Nanobody variants against a DUF1579 domain-containing protein

The target is a DUF1579 domain-containing protein from Pseudomonadota: MNPVDRFSIETHAGPYESWPGRSRVLVGGRPADVTVPGYTLLRQFETRAGYLLVTDYDCPFEEAVTFSLLSKDLGKVLAQRTVGAMYGSYWLDDVTWTDERRFTATFVDVDGRWEFTIRDWSLPFVFSRLKMARVASSDRA

The starting nanobody, numbered sequentially along its chain, is: QLQLVESGGGLVQAGGSMRLSCAASRNVNFNQAGWHRQAPGKQRELVAKIGNINTYYADSVKGRFTISRDNTKNTVYLQMNSLKVEDTAVYYCAAASPSSTYNYWGQGTQVTVSS

Predicted starting complex, target first:
Amino acid sequence: MNPVDRFSIETHAGPYESWPGRSRVLVGGRPADVTVPGYTLLRQFETRAGYLLVTDYDCPFEEAVTFSLLSKDLGKVLAQRTVGAMYGSYWLDDVTWTDERRFTATFVDVDGRWEFTIRDWSLPFVFSRLKMARVASSDRA
Amino acid sequence: QLQLVESGGGLVQAGGSMRLSCAASRNVNFNQAGWHRQAPGKQRELVAKIGNINTYYADSVKGRFTISRDNTKNTVYLQMNSLKVEDTAVYYCAAASPSSTYNYWGQGTQVTVSS
């Protein structure tokens, strides 16, 4: 929930189209045992559950933004959620925390917001540790 | 407080050129920066974006506009060539840092293209 400045992600060599779809997380420049989707670290937060990293691909045509919840020991990814897929670029605007477990994300020139909740636990294949829901702007707008 | 300050706007004839600048009020390494524009009565739109790897251009400006940055000056540029009346708008600079919660925005600079 507080922004931090201790993470980065690996850079890749060679042409962009040859890069793997995931990047290793670095802590103070040293590699951790986890990877995240994307090539650019957009935001990084410390939470009660661990660390939330927000990444994208820095793609010139279409963009998807991934929210990755990492364990406190940085040994695994607890949950991942992606905004975007088939249409347009999603340029991350704000990540606003409403309490210790809830935040919203907005995207530049995209209507509405995405609301996230960090749950206390999860069941594999049933529900994620990171709940995500889109809230459109009011129909009365 | 960190501010983005746009400069370089004004009046220009169609077919002309103009360069916009966006400078940060203090040294901050932004990992993303871009230019948006809003014409009267229209929605704001992304014009160009520069990240650490790639650039993006809206279809309406490809081949005419070039975004660039000078990290030593904490400044982002938009070179606008072959300007059209349709490019008339207020142009806003935006930038982001991985250690912040939101994008920073400038106040905007008017670009007016006359025929």

All structures and binding outcomes here come from computed predictions, not measurements.

1. Would the I53→G variant bind the target better or worse than the starting nanobody? Far worse, by prediction, so the start remains the template, the best design so far. In the binder's CDR2, I53 rests against target Y16, W19, Y39 and D58, and its backbone hydrogen-bonds to D58. With glycine, the nanobody cannot be placed reliably on the target. This aromatic patch probably needs a nonpolar side chain to cover it, and glycine may also loosen the loop.

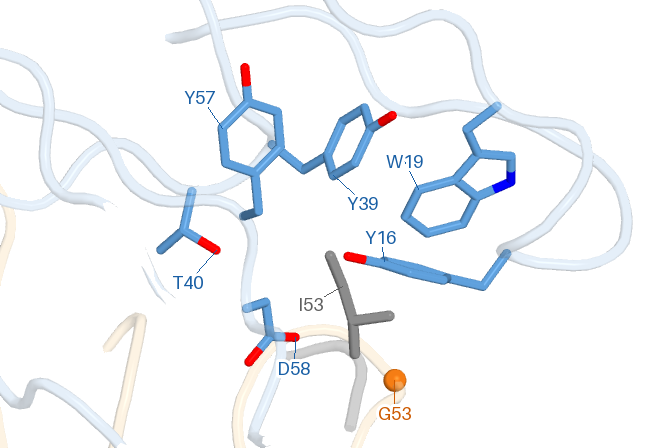
I53→G, with the old side chain in gray, the new residue in orange and target Y16, W19, Y39 and D58 in blue. Throughout, dashed lines are the polar contacts of just the one model drawn; only those that persist from model to model count as bonds in the text.

2. What is the expected binding outcome of S100→T? Probably much diminished binding, and the template keeps serine. Binder S100, in CDR3, hydrogen-bonds through its backbone to target R43, whereas the variant yields no trustworthy model of the complex. Threonine's branched side chain may disturb the loop's shape, but the backbone contact alone does not explain so large a loss.

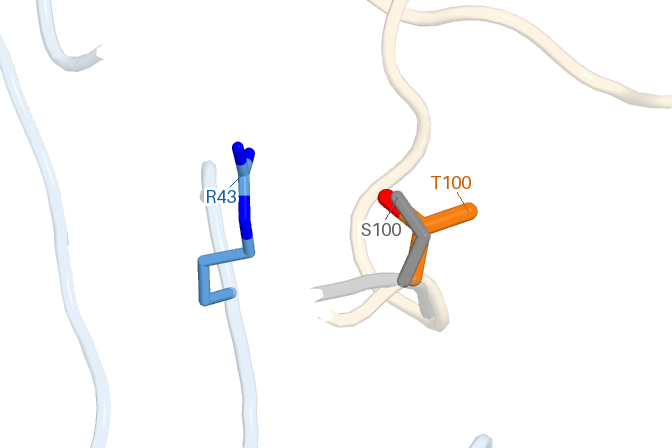
S100→T beside target R43.

3. What would you expect T101→S to do to the strength of binding, if anything? Probably strengthen it, according to the model, so this variant becomes the template. In CDR3, T101 touches target P3 and F45 and pairs backbone to backbone with V95. Serine keeps the F45 and V95 contacts, gives up P3 and adds a hydrogen bond from its backbone to target R43. Shedding a methyl group may let the loop settle more comfortably against the target's strands.

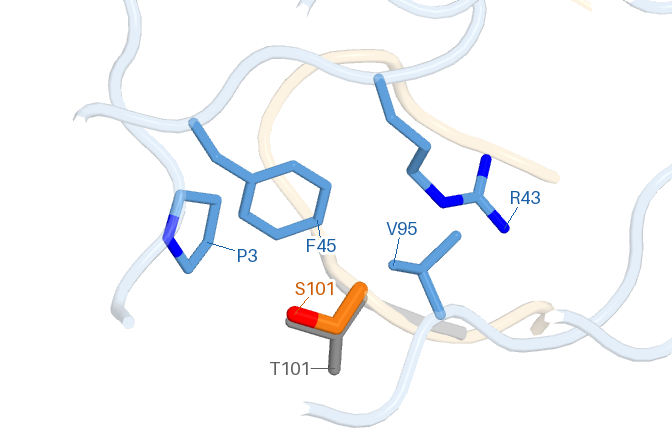
T101→S among target P3, R43, F45 and V95.

4. Is the S97→V variant predicted to be the better binder here? No, it is predicted worse and is set aside. Both residues at this CDR3 position only graze target L42 and R43, and the differences lie elsewhere. Binder Q32 shifts its packing from target W91 to L42, binder P98 no longer rests on target L41, and binder N103 loses a hydrogen bond to target D93. Valine seems to act indirectly, by unsettling its neighbours.

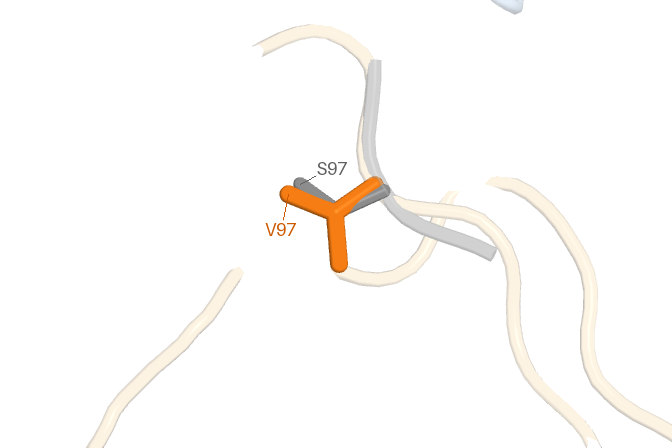
S97→V, with no target residue near enough to be drawn.

5. How would you describe the impact of P98→Y on binding? Strongly negative in the prediction, so proline stays. In CDR3, P98 lies against target L41 and shares a backbone hydrogen bond with target Q44. With tyrosine, no dependable binding arrangement emerges. Its long aromatic side chain may be more than this site can hold.

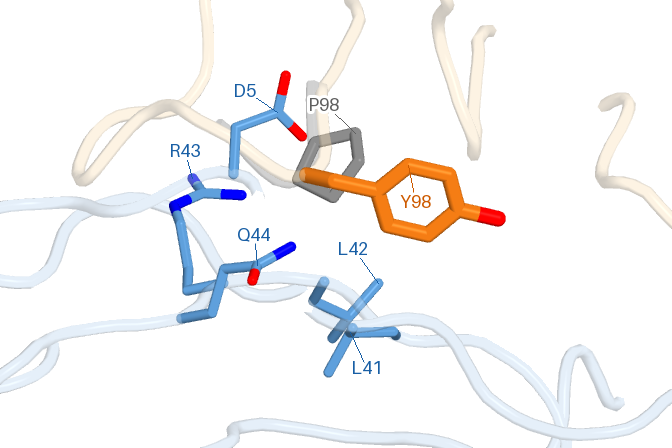
P98→Y near target D5, L41, L42, R43 and Q44.

6. Is the N103→L variant a poorer binder of the target than the template? No, it is predicted to be a better binder, and the change is carried forward. In CDR3, the asparagine side chain hydrogen-bonds to target R43, D93 and the backbone of L92. Leucine forfeits those bonds but gains packing against target W91, while keeping the packing on D93 and the backbone bonds to D93 and D94. Binder Q32 now bonds to target R43 and the L92 backbone instead of D56 and W91, and binder H36 loses its bond to target D109. The benefit plausibly comes from covering the tryptophan with a nonpolar group while glutamine takes over polar partners that asparagine leaves behind.

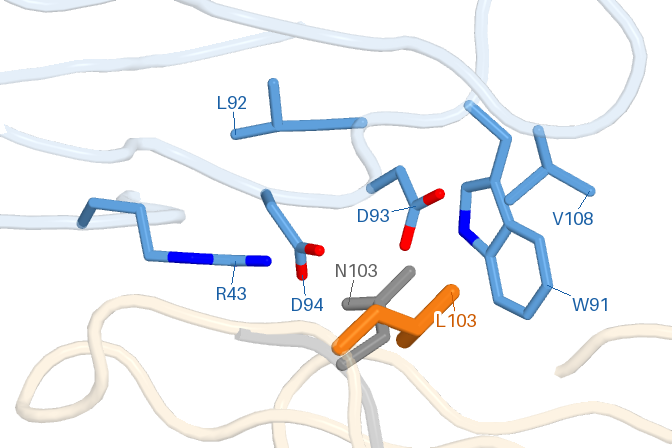
N103→L with target R43, W91, L92, D93 and D94.

7. Would the A96→K variant bind better or worse than the template? Far worse, as modelled, and alanine is retained. This CDR3 alanine only brushes target R43, and the lysine variant has no reliable bound structure. A long, positive side chain probably crowds the site and may be repelled by the arginine.

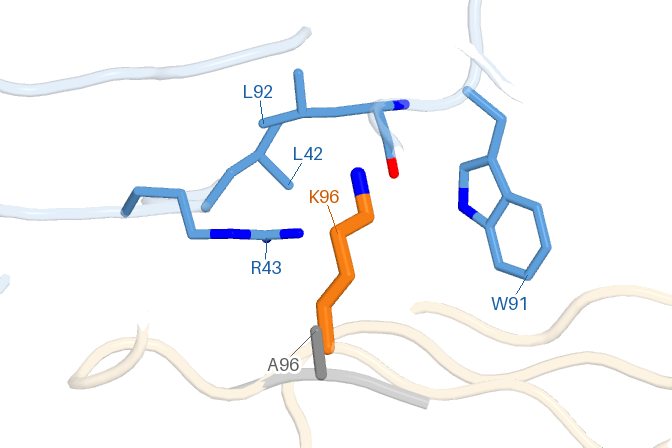
A96→K laid onto the template's pose, near target L42, R43, W91 and L92.

8. What is the expected binding outcome of Q32→I? Probably diminished binding, so the template is unchanged. In CDR1, Q32 leans on target W91 and hydrogen-bonds to target R43 and the backbone of L92. Isoleucine preserves the packing, but its side chain can form neither bond. This position appears to need a polar tip as well as a surface to set against the tryptophan.

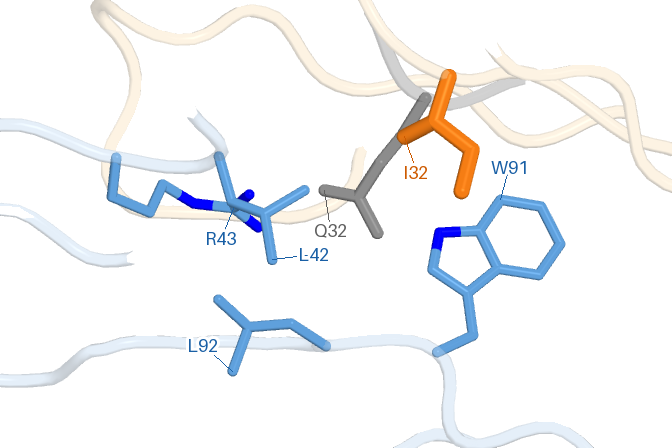
Q32→I facing target L42, R43, W91 and L92.

9. What would you expect N31→S to do to binding strength? The prediction is that it strengthens binding, and serine joins the template. In CDR1, N31 hydrogen-bonds to the backbone of target L41. Serine bonds instead to the backbone of target L42 and also nestles against that residue. The shorter polar side chain may allow a closer fit to this strand.

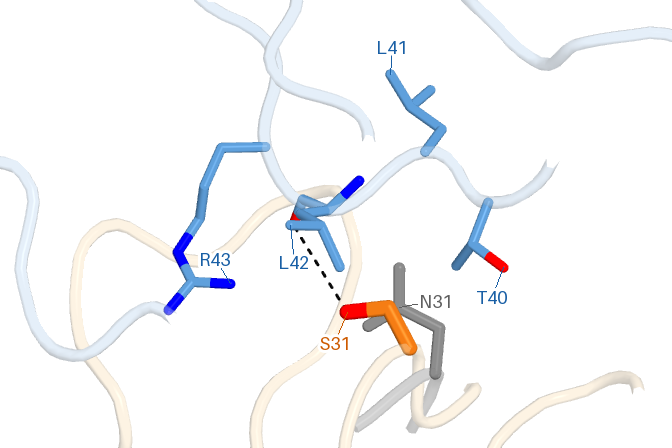
N31→S alongside target T40, L41, L42 and R43.

10. Is the P98→H variant predicted to be the better binder? No, it is predicted comparable, and the template keeps proline. Histidine preserves this CDR3 position's packing on target L41 and its backbone bond with Q44, and adds another hydrogen bond to Q44 without evident benefit. Proline is therefore not essential, and tyrosine's poor showing more likely reflects its size or shape than a loss of loop rigidity.

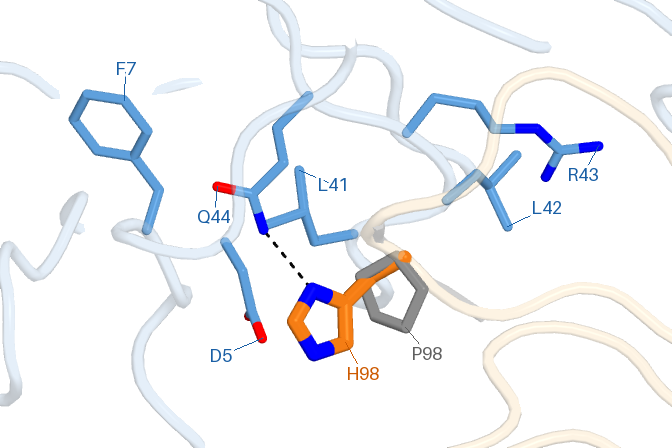
P98→H near target D5, F7, L41 and Q44.

11. How would you describe the impact of Y102→Q on predicted binding? Negligible, most likely, and tyrosine stays. Either residue at this CDR3 position lies against target D94, which suggests that the aromatic ring is dispensable. Backbone hydrogen bonds from binder S101 to target R43 and from binder L103 to target D94 disappear at no clear cost.

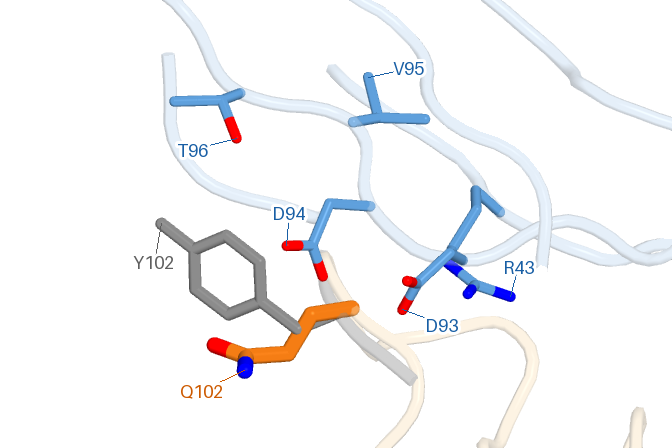
Y102→Q beside target R43, D93, D94, V95 and T96.

12. Is the A94→K variant a poorer binder than the template? Yes, a far poorer one by prediction, so it is dropped. Binder A94, at the base of CDR3, sits against target W91. With lysine, the model finds no convincing complex. The likely difficulty is fitting a long, charged side chain where a methyl group meets an aromatic ring.

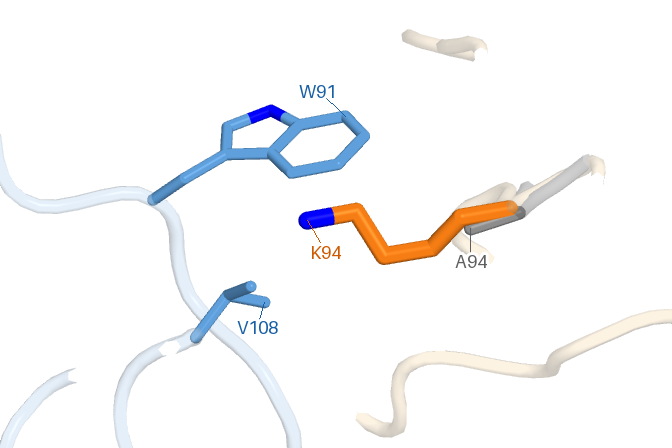
A94→K laid onto the template's pose, next to target W91 and V108.

13. Would the I53→L variant bind better or worse than the template? Neither; it is computed to be about the same, and isoleucine remains. Leucine in CDR2 still covers target Y16 and W19 and keeps the backbone bond to D58, though it no longer packs against that aspartate. Binder Y56 gains a contact with target F61. Set beside the glycine result, this suggests that nonpolar bulk matters more here than its exact branching.

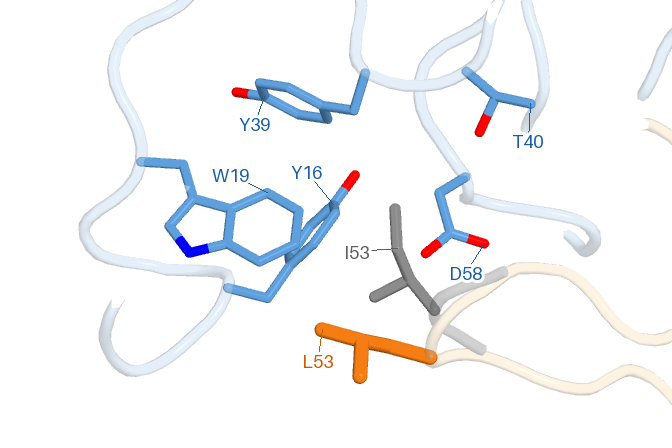
I53→L among target Y16, W19, Y39 and D58.

14. What is the expected binding outcome of S101→I? Probably diminished binding, so serine is kept. Isoleucine maintains this CDR3 position's backbone bonds to target R43 and V95, but touches target P3 in place of F45. Threonine and isoleucine both branch next to the backbone, both reach P3 and both rank below serine, which points to a preference for a small, unbranched residue.

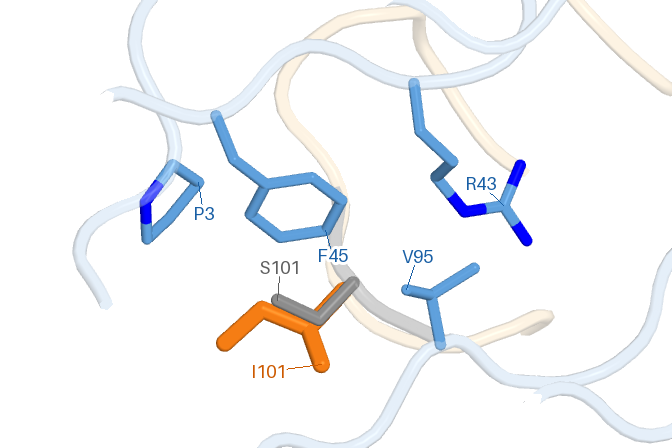
S101→I among target P3, R43, F45 and V95.

15. What would you expect G34→I to do to binding, if anything? Probably weaken it, the model suggests, and glycine stays. In CDR1, G34 hardly reaches target W91, while isoleucine meets target V108. Binder H36 gains a hydrogen bond to target D109, binder L46 packing with target W91, and binder K49 a salt bridge with target D58. However, binder S31 loses its bond to the target L42 backbone, and binder Q32 its packing on target L42 and W91. The added bulk may shift CDR1 out of place, costing more than the new contacts return.

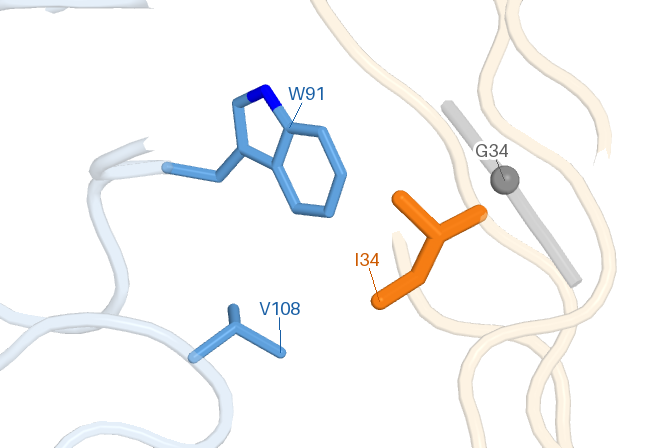
G34→I next to target W91 and V108.

The best design overall carries N31→S + T101→S + N103→L and is predicted to bind far better than the start, with a confidently modelled interface. Its sequence is: QLQLVESGGGLVQAGGSMRLSCAASRNVNFSQAGWHRQAPGKQRELVAKIGNINTYYADSVKGRFTISRDNTKNTVYLQMNSLKVEDTAVYYCAAASPSSSYLYWGQGTQVTVSS

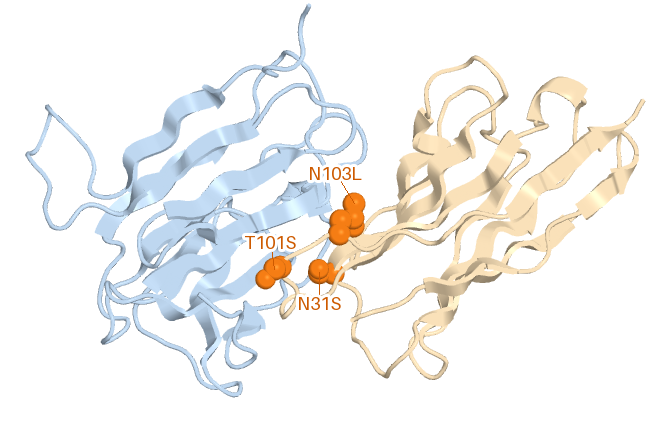
The whole final complex, with the target in pale blue, the binder in pale orange and the side chains that differ from the start as orange spheres.

The predictions favor a binder that surrounds target W91, here with Q32, H36, K49, A94 and L103. Within that group, they prefer nonpolar leucine to asparagine at 103, hydrogen-bonding glutamine to isoleucine at 32, and small alanine to lysine at 94. Nearby, a short polar serine at binder position 31 suits target L42. In CDR2, position 53 does well with isoleucine or leucine against target Y16 and W19, while the loop's backbone holds target D58.

CDR3 attaches largely through backbone hydrogen bonds to target R43, Q44 and D93 to V95, and the favored side chains are often small: serine at binder positions 97, 100 and 101. There is more freedom at 98, which accepts proline or histidine, and at 102, which accepts tyrosine or glutamine. On the binder, the predictions argue against glycine at 53, lysine at 94 or 96, tyrosine at 98, isoleucine at 34, and branched replacements for the serines at 97, 100 and 101.